# Designing a nanobody against a bacterial PKD domain

An aspartate in a glycine-rich loop was the most distinctive residue of this site, which otherwise offered small polar side chains and a hydrophobic patch on the neighbouring strands. The target was a PKD domain-containing protein from Bacteroidetes bacterium GWA2_32_17. All structures and outcomes here were computed, and none was tested experimentally.

Target sequence: MKIRKAILLIIFVQCVLSCNRPNPTACFTVNKSTVNVGDTIIFTNCSEYDGGSTYTIWQLGDTQIVNNGENVQRVYNISKQYIITISIGGRSDGDSQSKKIIIQ

Starting nanobody: QVQLQESGGGLVQSGGSLRLSCAASRNNVNFFWMGWYRQAPGNQRELVASILVVDYTYYVDSVKGRFTISRDIAENTVYLQMNSLNPEDTAVYYCKGKARIGGTTLEYWGKGTQVTVSS

This is the structural model for those sequences.
């Protein structure tokens, strides 16, 4: 098969196999959305990546962590509301999700 | 409303270089993801390169090692440095940005800039 036909076949097969293929979908859960100062909060990644990069950026309100999709945990020492954001990129697109947490 | 505007396209000889820029009309939209796409006549628009947040990049195989995507956060601008250009790189190049506003992810597209590589 010629290189051009192989490239077109790969694109066509990916289209057929993934005509309903979703863009990457950012997702995370938090084990508790309201906790006390000093408590451990666990952020669990439930994102769907589209077969490209798995680089994952966690914006945790007061710091940023970059990993390959591993879960993250954190202790907050200041009582306030934080906005937590996960951002992912992939072969075809990117996505992000945010949630508020309360440290009291 | 925020609009994206590409610049830097033009005519260049094979083996040459071009640098594309894509600037947002306002600085009040924070893009978490930006990408460059291209569309040659008769083809579908295809992703060329993307950047997540600041410096986490992805490239399609056909441009890897020749093209470099980068951002200037302060200027709210994304760049595509294109080196070792060949005629198959001839296309209209489009900038895309994604931002999270009010809990919703919104897409923004530029209008495109023509890149023509002569043999």
């Amino acid at each position: 098969m010629k290189i051009r036909k192989a490239i077109l076949l790969i694109i066509f097969v990916q289209c057929v196999l993934s005509c309903n293929r979703p863009n990457p979908t950012a997702c995370f859960t938090v084990n508790k959305s309201t906790v006390n100062v000093g408590d451990t909060i666990i952020f669990t990644n439930c994102s769907e990546y589209d077969g490209g990069s798995t680089y994952t950026i966690w914006q945790l309100g007061d710091t940023q962590i970059v990993n390959n999709g591993e879960n993250v945990q954190r202790v907050y020492n200041i009582s306030k509301q934080y906005i937590i954001t996960i951002s992912i990129g992939g072969r075809s697109d990117g996505d992000s999700q945010s949630k508020k947490i309360i440290i009291q | 409303q925020v609009q994206l505007q590409e610049s830097g396209g033009g005519l260049v000889q094979s083996g040459g270089s071009l640098r594309l820029s894509c600037a947002a009309s306002r600085n009040n939209v924070n893009f978490f993801w930006m990408g460059w796409y291209r569309q040659a006549p008769g083809n579908q628009r295809e992703l060329v390169a993307s950047i997540l947040v600041v410096d986490y990049t992805y490239y399609v195989d056909s441009v890897k090692g020749r093209f470099t995507i980068s951002r200037d956060i302060a200027e709210n601008t994304v760049y595509l440095q294109m080196n070792s250009l060949n005629p198959e790189d001839t296309a209209v190049y489009y900038c895309k940005g994604k931002a999270r506003i009010g809990g919703t992810t919104l897409e923004y597209w530029g209008k495109g800039t023509q890149v023509t590589v002569s043999s």

Numbering is sequential along each chain, with no antibody scheme. Edits always refer to the binder, and each trial was compared with the best design so far, called the parent.

## Trial 1: Y58→W

Binder Y58, in CDR2, lay against target R91. With tryptophan there, predicted binding was improved, and the edit was kept. W58 met the same arginine, perhaps offering it a broader aromatic face.

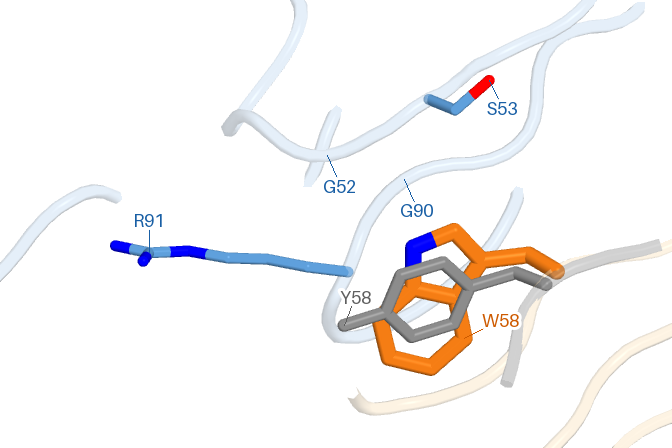
Y58→W near target G90 and R91, with the old side chain gray, the new one orange and target residues blue. Each close-up shows one of several predicted models, with close polar atoms joined by dashes; only those that persist from model to model count as bonds in the text.

## Trial 2: F32→L

In CDR1, F32 rested on target D95 and S96. Leucine was predicted to destabilize the complex greatly and was rejected. No reliable binding arrangement emerged; the branched side chain may have fitted poorly where a flat ring had lain.

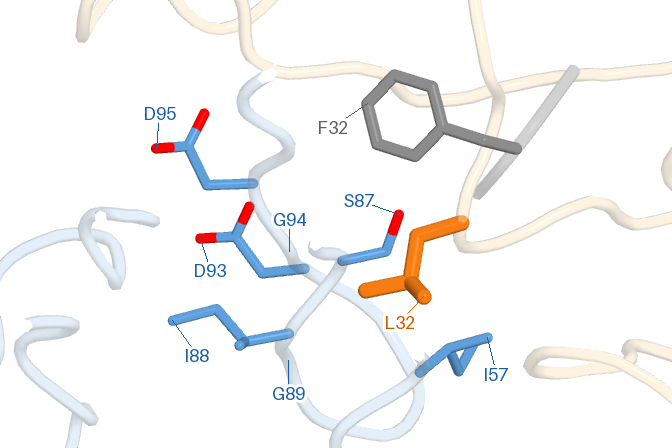
F32→L near target S87, G94 and D95.

## Trial 3: F32→Y and L52→Y

F32 touched target D95 and S96, while CDR2's L52 nestled against target I57, S87, I88 and G89. The double tyrosine variant was expected to be a far weaker binder and was dropped. Its placement was uncertain. Crowding was plausible, but neither edit could be singled out.

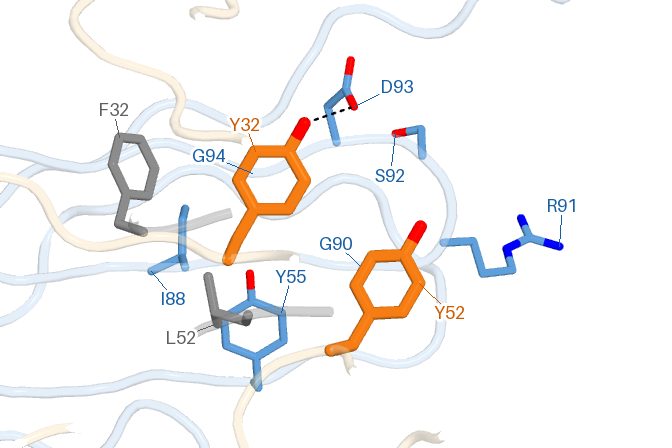
F32→Y and L52→Y near target Y55, I88 and G94.

## Trial 4: R100→L

R100, in CDR3, lay along target S96 and hydrogen-bonded to its backbone and to target S98. Leucine was predicted to stabilize the complex and joined the parent. L100 packed against target S96 and Q97, and binder T105 gained a hydrogen bond to the S96 backbone. A compact nonpolar side chain may have covered this strand more economically than a flexible, charged one.

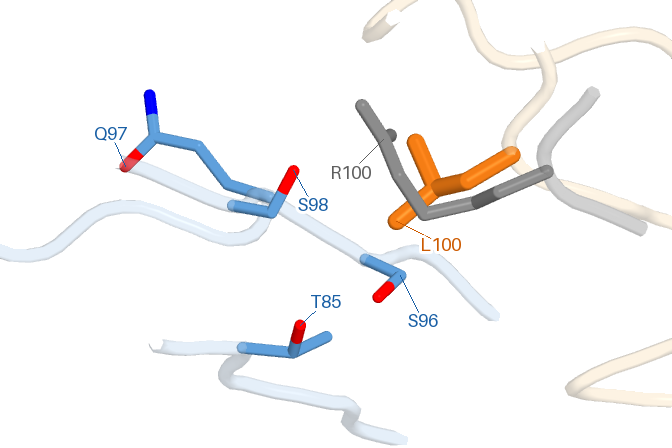
R100→L beside target S96, Q97 and S98.

## Trial 5: F32→L

F32 still contacted target D95 and S96 when leucine was tried in the parent carrying L100. Predicted binding was much weaker, so phenylalanine stayed. Again the binder could not be placed reliably, suggesting that the mismatch was independent of the CDR3 edit.

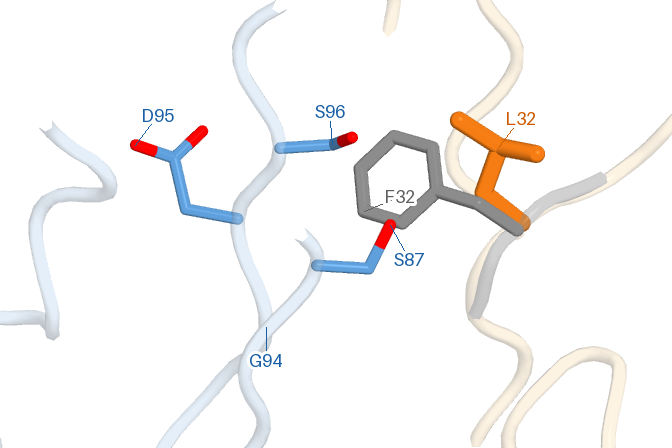
F32→L, overlaid on the parent's pose, near target G94, D95 and S96.

## Trial 6: K96→N

Binder K96, in CDR3, formed a salt bridge with the loop aspartate, target D93. Asparagine sharply reduced predicted binding and was discarded. N96 made no lasting target contact, and hydrogen bonds from binder Y37, K98 and T105 to the target backbone also vanished. The lysine's charge and reach probably anchored the loop for these other partners.

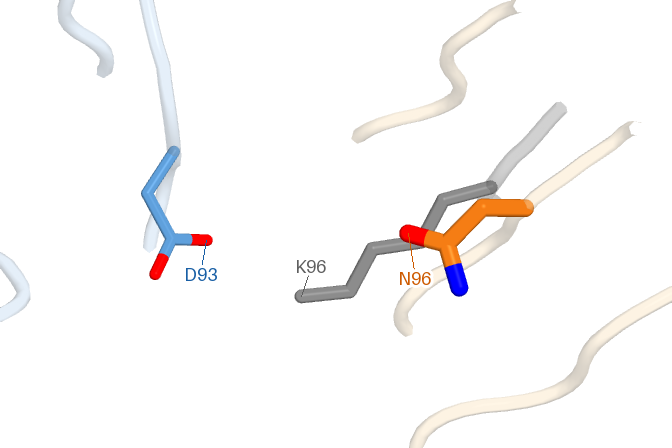
K96→N near target D93.

## Trial 7: V54→G

Binder V54, in CDR2, had no persistent contact with the target. The glycine variant was expected to be a stronger binder and became the parent.

G54 only grazed target I65, but contacts shifted elsewhere. Binder F32 reached target S87, and binder W33 gave up target G94 while hydrogen-bonding to the backbone of target G90 and S92. Framework residues Y37 and L47 let go of S92. Glycine's backbone freedom may have allowed the binder to settle differently.

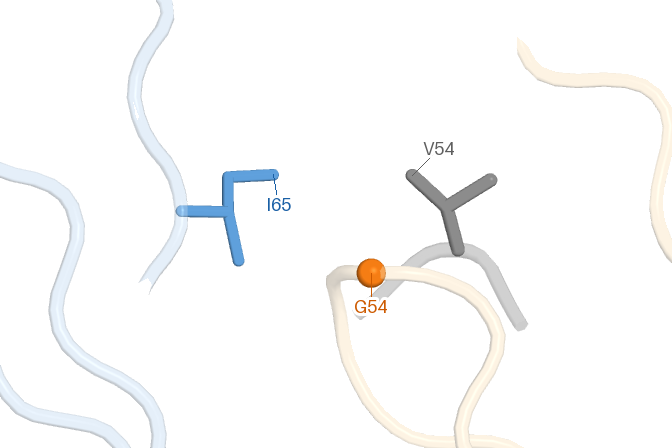
V54→G near target I65, with the earlier binder overlaid on the new pose.

## Trial 8: V53→I and K96→L

CDR2's V53 touched target I57 and Q59, and K96 paired with target D93. Together the edits left predicted binding far weaker, and both were abandoned. No dependable pose was found. Losing the charge pair was a likely cause, given trial 6, though I53 was never tested alone.

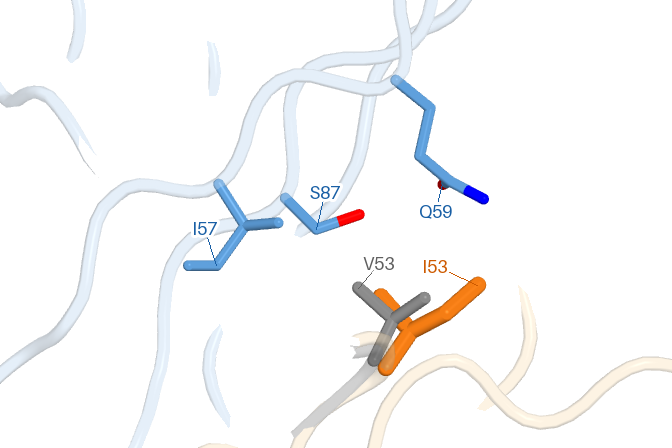
V53→I, overlaid on the parent's pose, near target I57, Q59 and S87.

## Trial 9: W33→Y

W33, in CDR1, covered target S92 and D93 and hydrogen-bonded to the backbone of target G90 and S92. Predicted binding was essentially unchanged with tyrosine, and the parent stood. Y33 lay on target D93 and G94 without those bonds, while binder L100 reached target S98. Either aromatic ring apparently served.

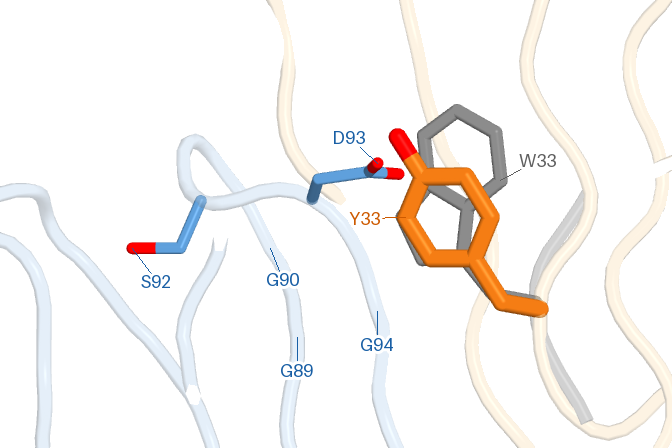
W33→Y beside target S92, D93 and G94.

## Trial 10: F32→T and W58→E

F32 spanned target S87, G94, D95 and S96, and W58 leaned on target G90 and R91. The pair was predicted to stabilize the complex, and both edits were carried forward.

T32 touched and hydrogen-bonded to target S96. E58 hydrogen-bonded to the side chain and backbone of target T54 and packed against target Y55. Binder W33 moved from target G90 and S92 back to G94, and binder Y37 and L47 regained S92. Polar side chains plausibly suited these hydroxyl-bearing partners, but the credit could not be divided.

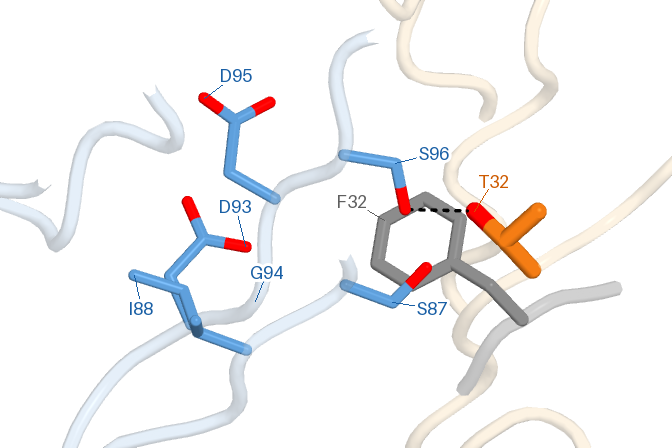
F32→T near target G94, D95 and S96.

## Trial 11: L52→A

L52 sat against target I57, S87, I88 and G89. Alanine was predicted to destabilize the complex severely, so leucine remained. A52 touched only target Y55; its methyl group was probably too short to cover the hydrophobic patch.

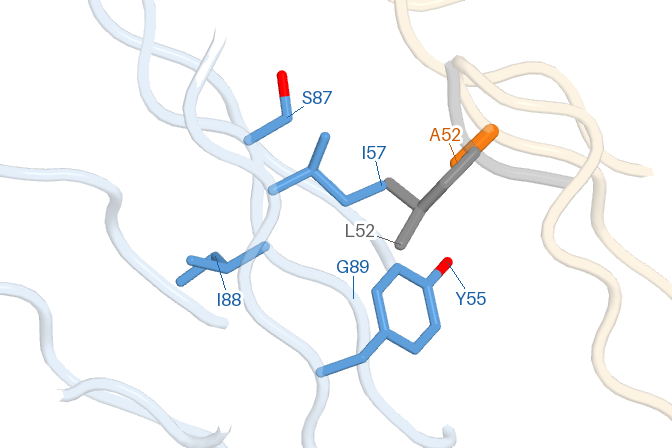
L52→A near target Y55, I57, S87, I88 and G89.

## Trial 12: G103→A

G103, in CDR3, shared a backbone hydrogen bond with target S98. Alanine made no appreciable difference to predicted binding and was not adopted. The bond survived, and binder G102 also bonded to S98, while binder L100 lost target Q97. There was apparently room for a methyl group, but little to gain from it.

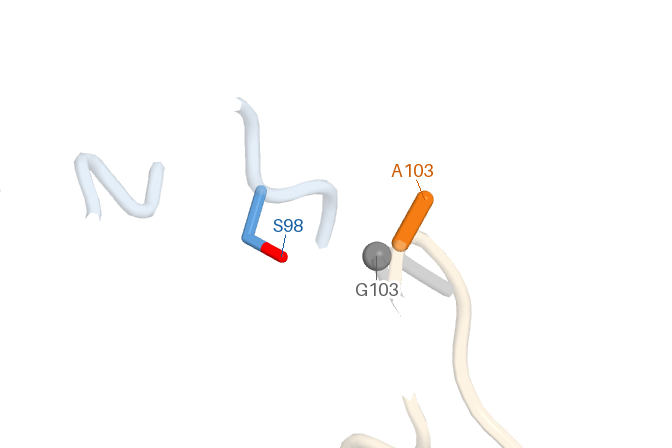
G103→A beside target S98.

## Trial 13: K96→H and G103→T

K96 held target D93, and G103 bonded to the backbone of target S98. This variant was expected to be a much weaker binder and was set aside. Its position on the target was unresolved. Histidine, shorter and usually neutral, probably could not replace the lysine, although threonine may have contributed.

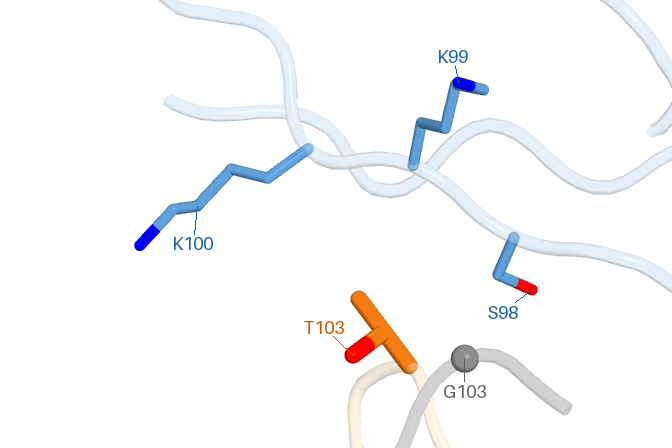
G103→T near target S98, K99 and K100.

## Trial 14: T32→S and G54→R

T32 touched and hydrogen-bonded to target S96, while G54 merely brushed target Q64. Predicted binding was greatly reduced, and neither edit was kept. S32 retained the bond but lost the packing, R54 found no steady partner, and binder Y56 left target I57 and V66. Arginine may have disturbed CDR2, but the missing threonine methyl could also have mattered.

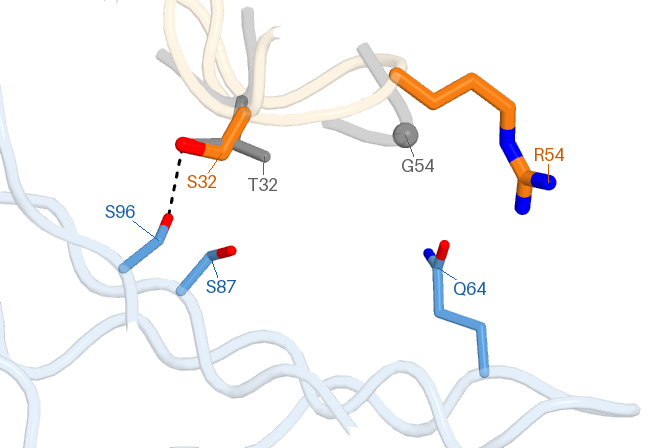
T32→S and G54→R near target Q64, S87 and S96.

## Trial 15: W33→L and G103→Y

W33 lay over target D93 and G94, and G103 made its backbone bond to target S98. The combination was predicted to destabilize the complex markedly and was rejected.

L33 kept only G94. Y103 lost the backbone bond and spread over target I83, S98, K99 and K100. Binder L100 left target Q97, binder L52 reached target Y55, and binder Y56 traded target I57 and V66 for a hydrogen bond to target S53. Either edit might have shifted the binder.

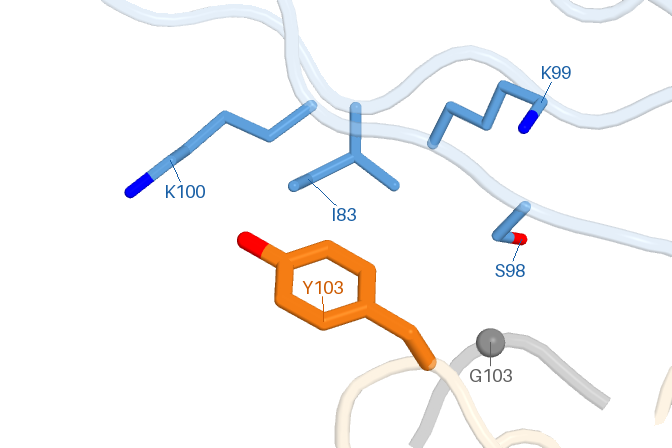
G103→Y near target I83, S98, K99 and K100.

## Trial 16: E58→Q

E58 hydrogen-bonded to target T54 and touched target Y55. With glutamine, predicted binding was about the same, and glutamate stayed. Q58 instead rested on target S53, suggesting that neither the charge nor the T54 bonds were essential.

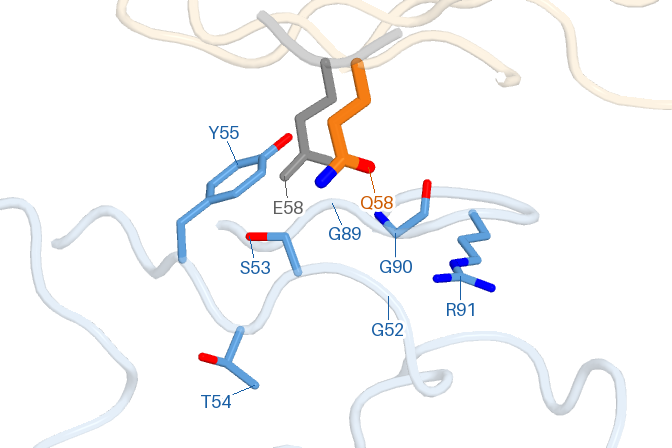
E58→Q near target S53, T54 and Y55.

## Trial 17: Y56→N

Y56, in CDR2, lay across target Y55, I57 and V66. Predicted binding was weaker with asparagine, so tyrosine was retained. N56 still touched Y55 and I57 and hydrogen-bonded to Y55, but lost V66. The new bond apparently did not make up for the ring's hydrophobic coverage.

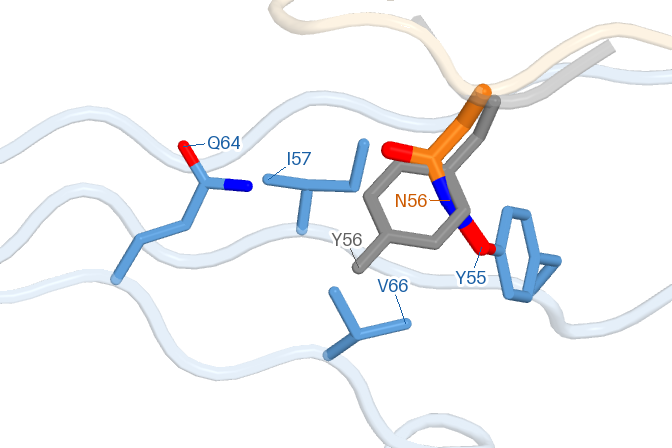
Y56→N near target Y55, I57 and V66.

## What this target wants from a binder

The best design came from trial 10 and carried F32→T, V54→G, Y58→E and R100→L. It was expected to be a far stronger binder than the start, with a confidently modelled interface.

Final nanobody: QVQLQESGGGLVQSGGSLRLSCAASRNNVNFTWMGWYRQAPGNQRELVASILVGDYTEYVDSVKGRFTISRDIAENTVYLQMNSLNPEDTAVYYCKGKALIGGTTLEYWGKGTQVTVSS

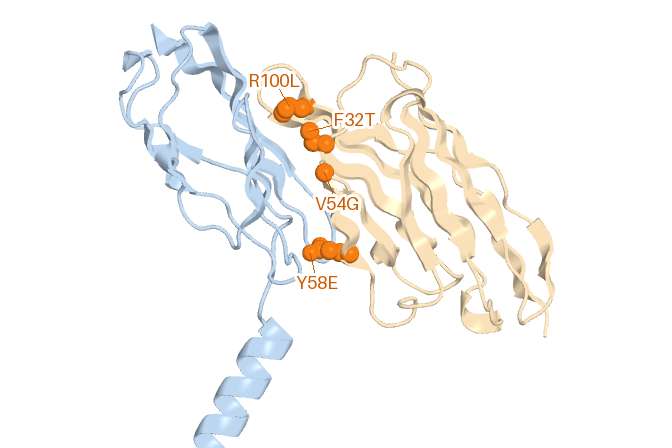
The final complex, with the target pale blue, the binder pale orange and side chains that differ from the start as orange spheres.

The predictions favored positive charge at target D93, supplied by binder K96 and K98; every variant lacking K96 fared far worse. Beside that loop, binder position 33 accepted tryptophan or tyrosine. The hydrophobic patch around target I57, V66 and I88 favored leucine at binder 52 and an aromatic ring at 56, with a flexible glycine nearby at 54.

Along the target strand from D95 to S98, the predictions favored leucine over arginine at binder 100 and tolerated glycine or alanine at 103, where the backbone made the bond. Threonine at 32 succeeded alongside glutamate at 58, which glutamine could replace.

The predictions argued against removing the K96 charge, shrinking L52 or Y56, and placing leucine at 32. Larger side chains at 52, 54 and 103 also warranted caution, though they failed only in combination with other edits.